# Shaping a minibinder against a HEPN domain protein

A leucine just short of the C terminus, where a helix gives way to a brief tail, marks this site on the SAV-6107-like HEPN domain-containing protein from Burkholderiales. The starting design, a 94-residue minibinder, meets the site with its second and fourth helices. Every structure and binding change described here is a computational prediction rather than an experimental observation.

Target sequence: MLRSFQRLASEPDAPVKQQATNAKDAVAWLQSAQVKLTDARQTAVSSGTRMDAAWDAVLMACLAVAAAQGWRITSDKGHHAAALEGAAQAVSLSVMAFDELDTLRDWRNRKYRAGFQVDSDELAEALELVESFLKTVANWFAEHHAKLLTRGLQP

Starting binder: SEKEEIEKALENGSIERLEKALAKLYLQSMDSGFNEDVYIEIFKILIEKAKEYGKKSGDEDDVEEVKDFLRSIEQFAKHLGSKEIVELVRKYLK

A model of the two together, with the target as the first chain:
Amino acid sequence: MLRSFQRLASEPDAPVKQQATNAKDAVAWLQSAQVKLTDARQTAVSSGTRMDAAWDAVLMACLAVAAAQGWRITSDKGHHAAALEGAAQAVSLSVMAFDELDTLRDWRNRKYRAGFQVDSDELAEALELVESFLKTVANWFAEHHAKLLTRGLQP
Amino acid sequence: SEKEEIEKALENGSIERLEKALAKLYLQSMDSGFNEDVYIEIFKILIEKAKEYGKKSGDEDDVEEVKDFLRSIEQFAKHLGSKEIVELVRKYLK
């Protein structure tokens, strides 16, 4: 069962802290997530760089969800995993979809092993997964936080 | 057909439905890119519907909500580089 940001924040030394709902941060993170997805689509750079951008897109979308719900993710240990779990819970992601994204998160640990290479099929699957997740997050904002999103466009 | 989806969503719309439509339009533009010719008609629909609700309501709170919504459209248009929509909103805001 996926934990909410509130449940994650209740843990000792949690990398999830309460803050005021922040419309400008939410919009900025969504914009950054889309920039990262665009970067992940660039064939002129290595597949490893593209996979890094793909994960960054997921993470930034999760940070947008956190900002909309009044949470910030610190740089403390486990913050990527906490951001993903809390955001997945917030947008009602299926356990299967969460597990696929968590596999992408774990990919970063594997890339520091000698001989690690990114398979072109693995990259294509990651891009489809990231595109689907960003669409899920976008729909969630439109359904539950439309006013916050549109106000975040104002100076 | 995006125009038709927006018009149907707004047939019995509230300011809340207008906000959702604008949010969806913004998010779609981020994903698919912005084409001013395609989006202008949708923006005009949103602006006209917002003005209709403000006039019909007469409630000061609703009028302020409409003005805030129109300011959001203006900023959206600035972000996307649409000078035509920015000028259209400014014309309506007084």
């Amino acid at each position: 069962m996926l934990r909410s940001f509130q449940r994650l924040a209740s843990e000792p030394d949690a990398p999830v802290k309460q803050q005021a709902t922040n419309a400008k941060d939410a919009v900025a993170w969504l914009q950054s997530a889309q920039v990262k997805l665009t970067d992940a689509r660039q064939t002129a750079v290595s597949s490893g760089t593209r996979m890094d951008a793909a994960w960054d897109a997921v993470l930034m979308a999760c940070l947008a969800v956190a900002a909309a719900q009044g949470w910030r993710i610190t740089s403390d240990k486990g913050h990527h995993a906490a951001a993903l779990e809390g955001a997945a819970q917030a947008v009602s992601l299926s356990v299967m979809a969460f597990d696929e994204l968590d596999t992408l998160r774990d990919w970063r640990n594997r890339k520091y092993r000698a001989g690690f290479q990114v398979d072109s099929d693995e990259l294509a699957e990651a891009l489809e997964l990231v595109e689907s997740f960003l669409k899920t997050v976008a729909n969630w904002f439109a359904e539950h936080h439309a006013k916050l999103l549109t106000r975040g466009l104002q100076p | 057909s995006e125009k038709e989806e927006i018009e149907k969503a707004l047939e019995n719309g509230s300011i809340e439905r207008l906000e959702k439509a604008l949010a969806k339009l913004y998010l779609q533009s981020m994903d698919s890119g912005f084409n001013e010719d395609v989006y202008i008609e949708i923006f005009k629909i949103l602006i006209e519907k917002a003005k209709e609700y403000g006039k019909k309501s007469g409630d000061e709170d609703d009028v302020e909500e409409v003005k805030d919504f129109l300011r959001s459209i203006e900023q959206f248009a600035k972000h996307l580089g649409s000078k035509e929509i920015v000028e259209l909103v400014r014309k309506y805001l007084k």

All substitutions are in the binder. Each mutant is compared with the parent sequence, meaning the best design up to that point.

## 1. M30L

Q: What does M30L do in helix 2?

A: The modelled interface improves. Leucine keeps methionine's contacts with target L30 and Q31 and adds Q34. Its branched, less flexible side chain may fit this patch more snugly. M30L enters the parent sequence.

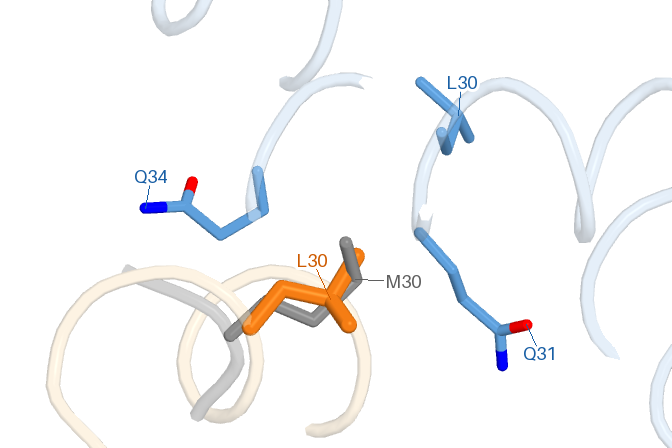
M30L beside target L30, Q31 and Q34, with the old side chain gray, the new one orange and target residues blue. Dashes in these pictures mark polar contacts in a single prediction; some don't hold up in repeat predictions, and the text doesn't count them.

## 2. E19Y, Y26M, L27F, F69V

Q: How does a mutant with E19Y, Y26M, L27F and F69V fare?

A: The modelled interface deteriorates sharply, with no reliable binding pose, and the mutant is dropped. In the parent, Y26 touches target V27 and L153 and hydrogen-bonds to Q31, while E19 and L27 face the target's last helix. F69 has no steady partner. Losing the ring at 26 may matter, but four simultaneous substitutions obscure the cause.

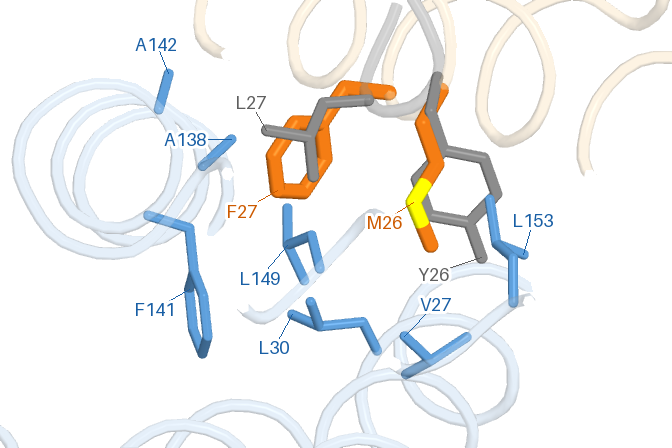
L27F and Y26M with target V27, L30, A138, F141, A142, L149 and L153.

## 3. E19Y, Q75E

Q: What follows from pairing E19Y with Q75E?

A: The modelled interface improves greatly, and both are kept. Y19 gives up glutamate's hydrogen bond to target T150 but lies against A146, K147 and T150, plausibly covering their nonpolar parts with its ring. In helix 4, E75 touches target L153, Q154 and P155, as glutamine did. The contacts change most at 19, though neither substitution is tested alone.

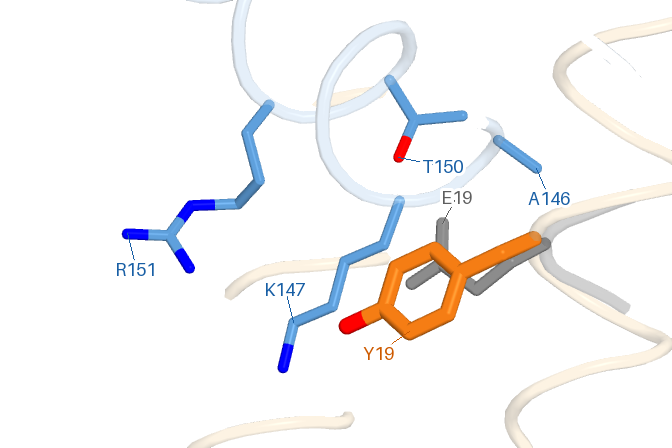
E19Y with target A146, K147, T150 and R151.

## 4. Y19D, K20Y, A23N, Y26M

Q: How does helix 2 respond to Y19D, K20Y, A23N and Y26M?

A: The modelled interface deteriorates badly and the binder's placement becomes uncertain, so the parent stays. The mutant removes the rings at 19 and 26, gives up K20's salt bridge to target E143, and puts a polar amide where A23 meets target A146. Any of these could contribute.

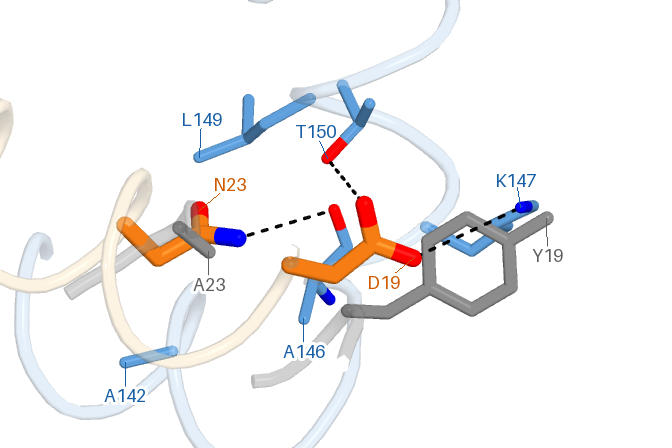
Y19D and A23N with target A142, A146, K147, L149 and T150.

## 5. Y26F, H79M

Q: What is the effect of Y26F with H79M?

A: The pair improves the modelled interface and is carried forward. F26 loses the hydrogen bond to target Q31 but still touches it, along with V27, L149 and L153. M79 reaches target L153, whereas histidine had no steady contact. Binder F76 also settles against that leucine, while K20 loses some packing with target E143 and A146. Better nonpolar cover around L153 is a plausible explanation.

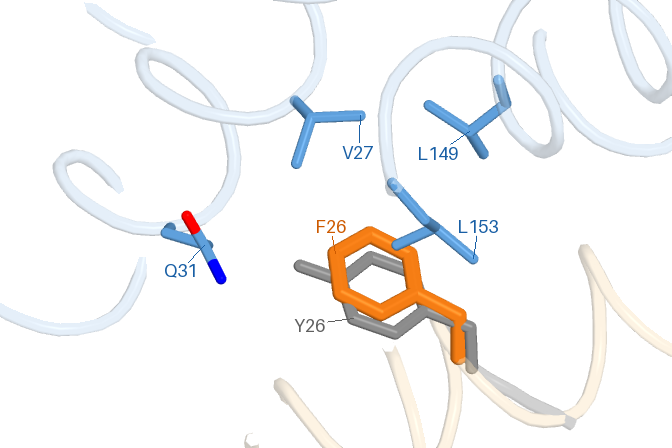
Y26F with target V27, Q31, L149 and L153.

## 6. F26I, D68N, F69R, E75A

Q: Where do F26I, D68N, F69R and E75A lead?

A: They make the modelled interface deteriorate severely; no dependable pose emerges, and none is kept. Besides removing the ring at 26, they neutralize D68, which forms a salt bridge with target R151. They also put a charge where F69 now touches target T150, and shorten E75 beside target Q154 and P155. The individual costs cannot be separated.

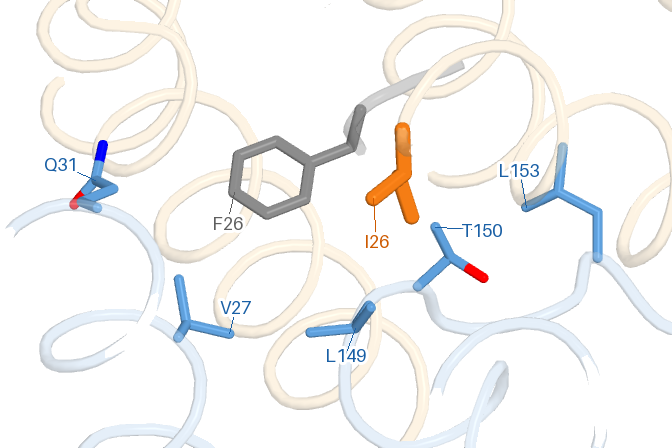
F26I with target V27, Q31, L149, T150 and L153.

## 7. E65Y, D68S

Q: How does helix 4 respond to E65Y and D68S?

A: The modelled interface deteriorates markedly, and the parent stands. Y65 only grazes target K147, where glutamate made a salt bridge. S68 preserves the hydrogen bonds to target Q154 but loses both packing and charge pairing with R151. Removing both acids from this basic patch may be the cause.

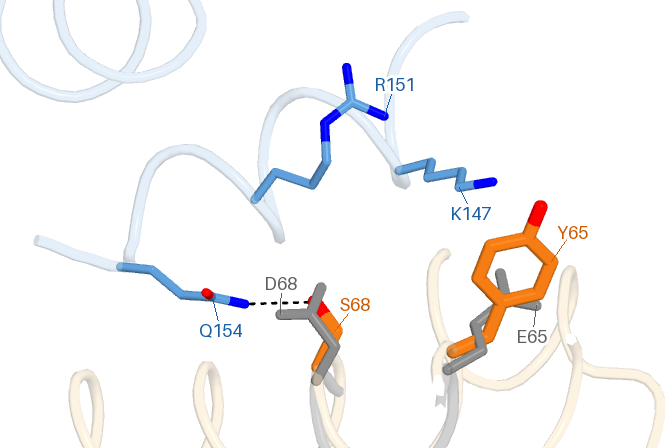
D68S and E65Y with target K147, R151 and Q154.

## 8. L27F

Q: What does L27F do by itself?

A: The modelled interface is essentially unchanged, so it is not adopted here. Phenylalanine keeps target A138 and L149, trading A142 for L30 and F141. Binder F26 also gains target L30. This hydrophobic patch apparently accepts either side chain, and extra contacts need not bring a predicted gain.

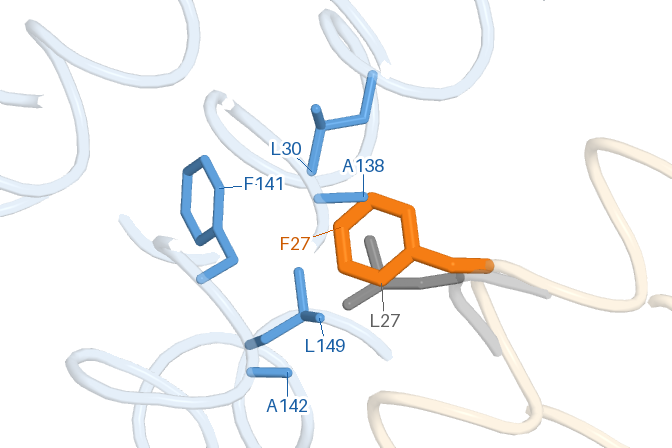
L27F with target L30, A138, F141, A142 and L149.

## 9. K20R, A23W

Q: What comes of K20R together with A23W?

A: The modelled interface deteriorates steeply, leaving no trustworthy pose, and both are discarded. Arginine could in principle preserve K20's salt bridge to target E143. A23, however, sits close against target A146 and L149, where tryptophan probably lacks room. Crowding is the likelier explanation, though it is not isolated.

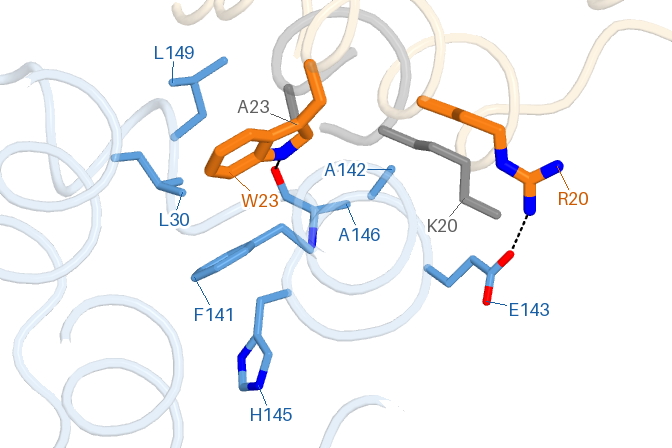
A23W and K20R with target L30, F141, A142, E143, H145, A146 and L149.

## 10. F26V

Q: What happens with F26V alone?

A: The modelled interface deteriorates greatly, so F26 stays. Valine retains target L153 but loses V27, Q31 and L149, and binder L30 loses target L30 and Q34. An aromatic ring seems needed to span the two target helices, consistent with the poor showing of the mutants carrying methionine or isoleucine here.

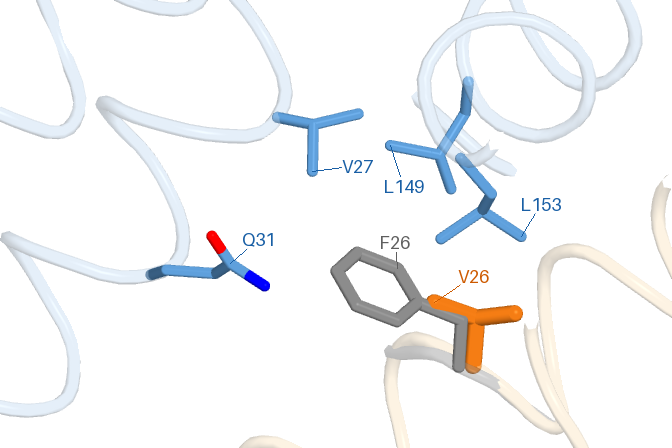
F26V with target V27, Q31, L149 and L153.

## 11. L27F, E36I, V38K, D68S

Q: How does the combination of L27F, E36I, V38K and D68S fare?

A: The modelled interface improves, and all four join the parent sequence. F27 again meets target L30, A138, F141 and L149. S68 keeps the hydrogen bonds to target Q154 while releasing R151. Binder K20 and A23 gain target A142, and target L30 gains binder F26 but loses binder L30. Positions 36 and 38, in helix 3, have no steady target contact before or after.

Since L27F alone is neutral, the contacts do not clearly explain the gain. D68S is tolerated in this setting, which casts suspicion on E65Y in mutant 7.

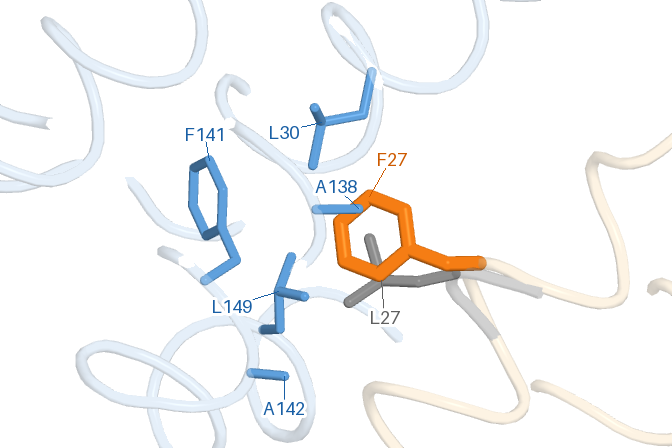
L27F with target L30, A138, F141, A142 and L149.

## 12. K20N, R71M, E75M, F76Y

Q: What results from K20N, R71M, E75M and F76Y?

A: A large deterioration of the modelled interface follows, with no well-defined pose, and the parent is retained. K20N removes the charge that pairs with target E143. Near the target's tail, R71 only brushes Q154, E75 touches Q154 and P155, and F76 rests against L153. The lost charges or the added hydroxyl beside that leucine could be responsible.

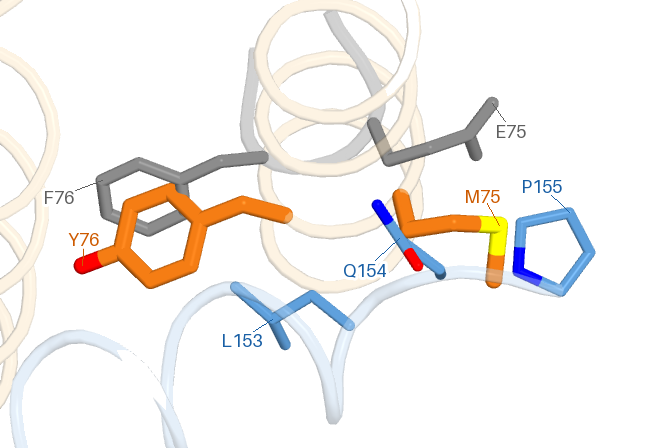
E75M and F76Y with target L153, Q154 and P155.

## 13. K24Y, S32P

Q: What do K24Y and S32P do together?

A: The modelled interface holds about level, and neither is carried forward. Y24 touches target A142 just as lysine did. In a binder loop, P32 reaches target T38, where serine had no steady contact. These positions seem to offer some latitude.

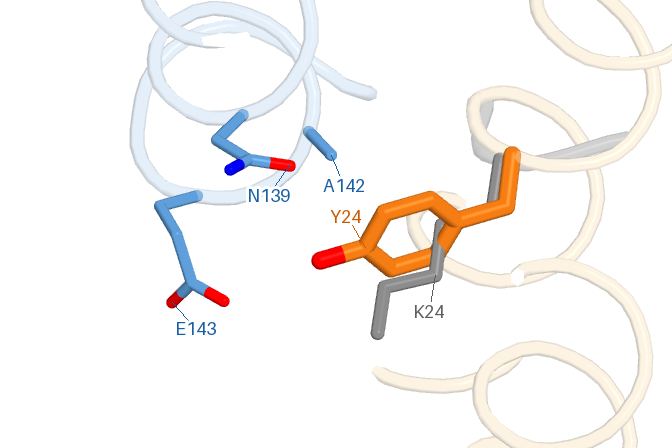
K24Y with target N139, A142 and E143.

## 14. S72R

Q: What is the effect of S72R in helix 4?

A: The modelled interface deteriorates drastically and no convincing pose remains, so serine stays. S72 nestles against target T150, hydrogen-bonding to its backbone and to Q154. Arginine is probably too long for this close fit, and it brings positive charge near target R151.

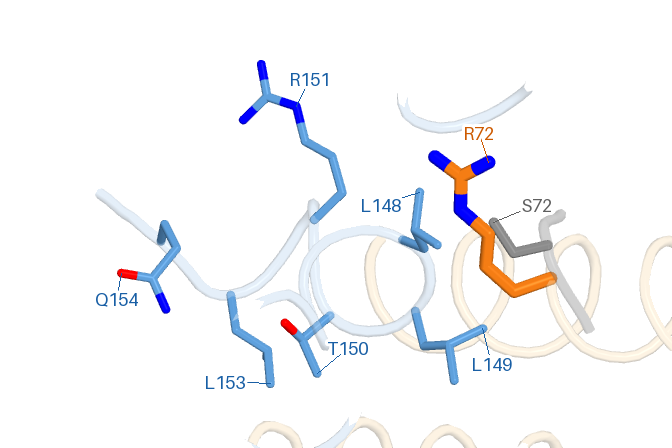
S72R with target L148, L149, T150, R151, L153 and Q154.

## 15. Y19L, K20Y, L22A, S68G

Q: How does a mutant with Y19L, K20Y, L22A and S68G compare?

A: Its modelled interface deteriorates heavily, its position on the target is unresolved, and it is set aside. It loses the ring over target A146, K147 and T150, the charge facing E143, and most of the side chain touching T150 and L153. Glycine also removes a hydroxyl near target Q154 and may loosen helix 4. No single cause can be assigned.

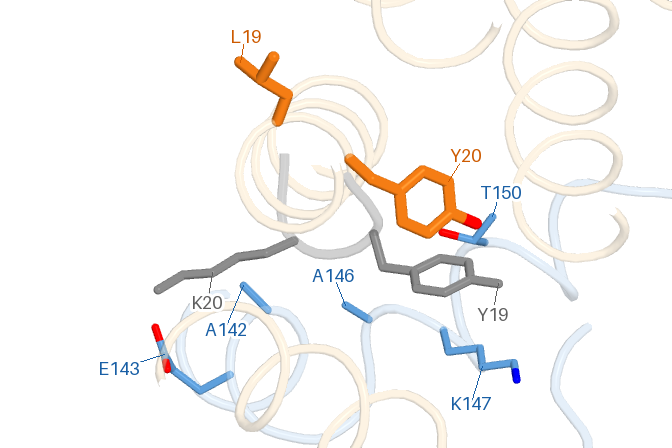
Y19L and K20Y, laid onto the parent's pose, with target A142, E143, A146, K147 and T150.

## 16. L22I, A23L, L30E, S68A

Q: What happens with L22I, A23L, L30E and S68A?

A: The modelled interface deteriorates substantially, without a credible pose, and the parent stands. L22I reshapes the contact with target T150 and L153, and A23L adds bulk against target A142 and A146. L30E places a charge beside target Q31 and Q34, while S68A removes the hydroxyl near target Q154. Crowding at 23 would fit the earlier mutants, but remains an inference.

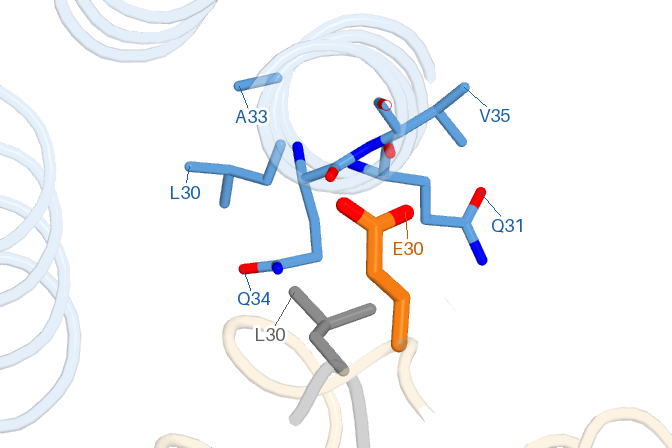
L30E, laid onto the parent's pose, with target L30, Q31, A33, Q34 and V35.

## What this target wants

The best design is mutant 11, carrying E19Y, Y26F, L27F, M30L, E36I, V38K, D68S, Q75E and H79M. Its modelled interface is greatly improved over the start and is predicted with confidence.

Final binder: SEKEEIEKALENGSIERLYKALAKLFFQSLDSGFNIDKYIEIFKILIEKAKEYGKKSGDEDDVEEVKSFLRSIEEFAKMLGSKEIVELVRKYLK

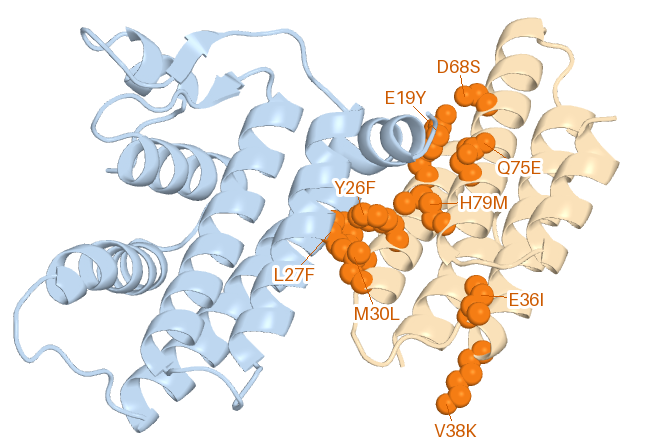
The final complex, with the target pale blue, the binder pale orange and side chains that differ from the start as orange spheres.

In binder helix 2, the predictions favor an aromatic ring at 26, spanning target V27, L30, Q31, L149 and L153. Leucine at 30 and either leucine or phenylalanine at 27 extend this nonpolar face. Evidence from combined substitutions also supports tyrosine at 19, leucine at 22 and a small alanine at 23.

In helix 4, they favor serine at 72 for hydrogen bonds to target T150 and Q154. The best design also reaches Q154 through S68 and E75, and covers target L153 with F76 and M79. Binder K20 and E65 pair with target E143 and K147, though neither charge is tested alone.

The clearest substitutions to avoid are valine at 26 and arginine at 72. Less directly, the predictions argue against enlarging position 23 or giving up the charges at 20 and 65.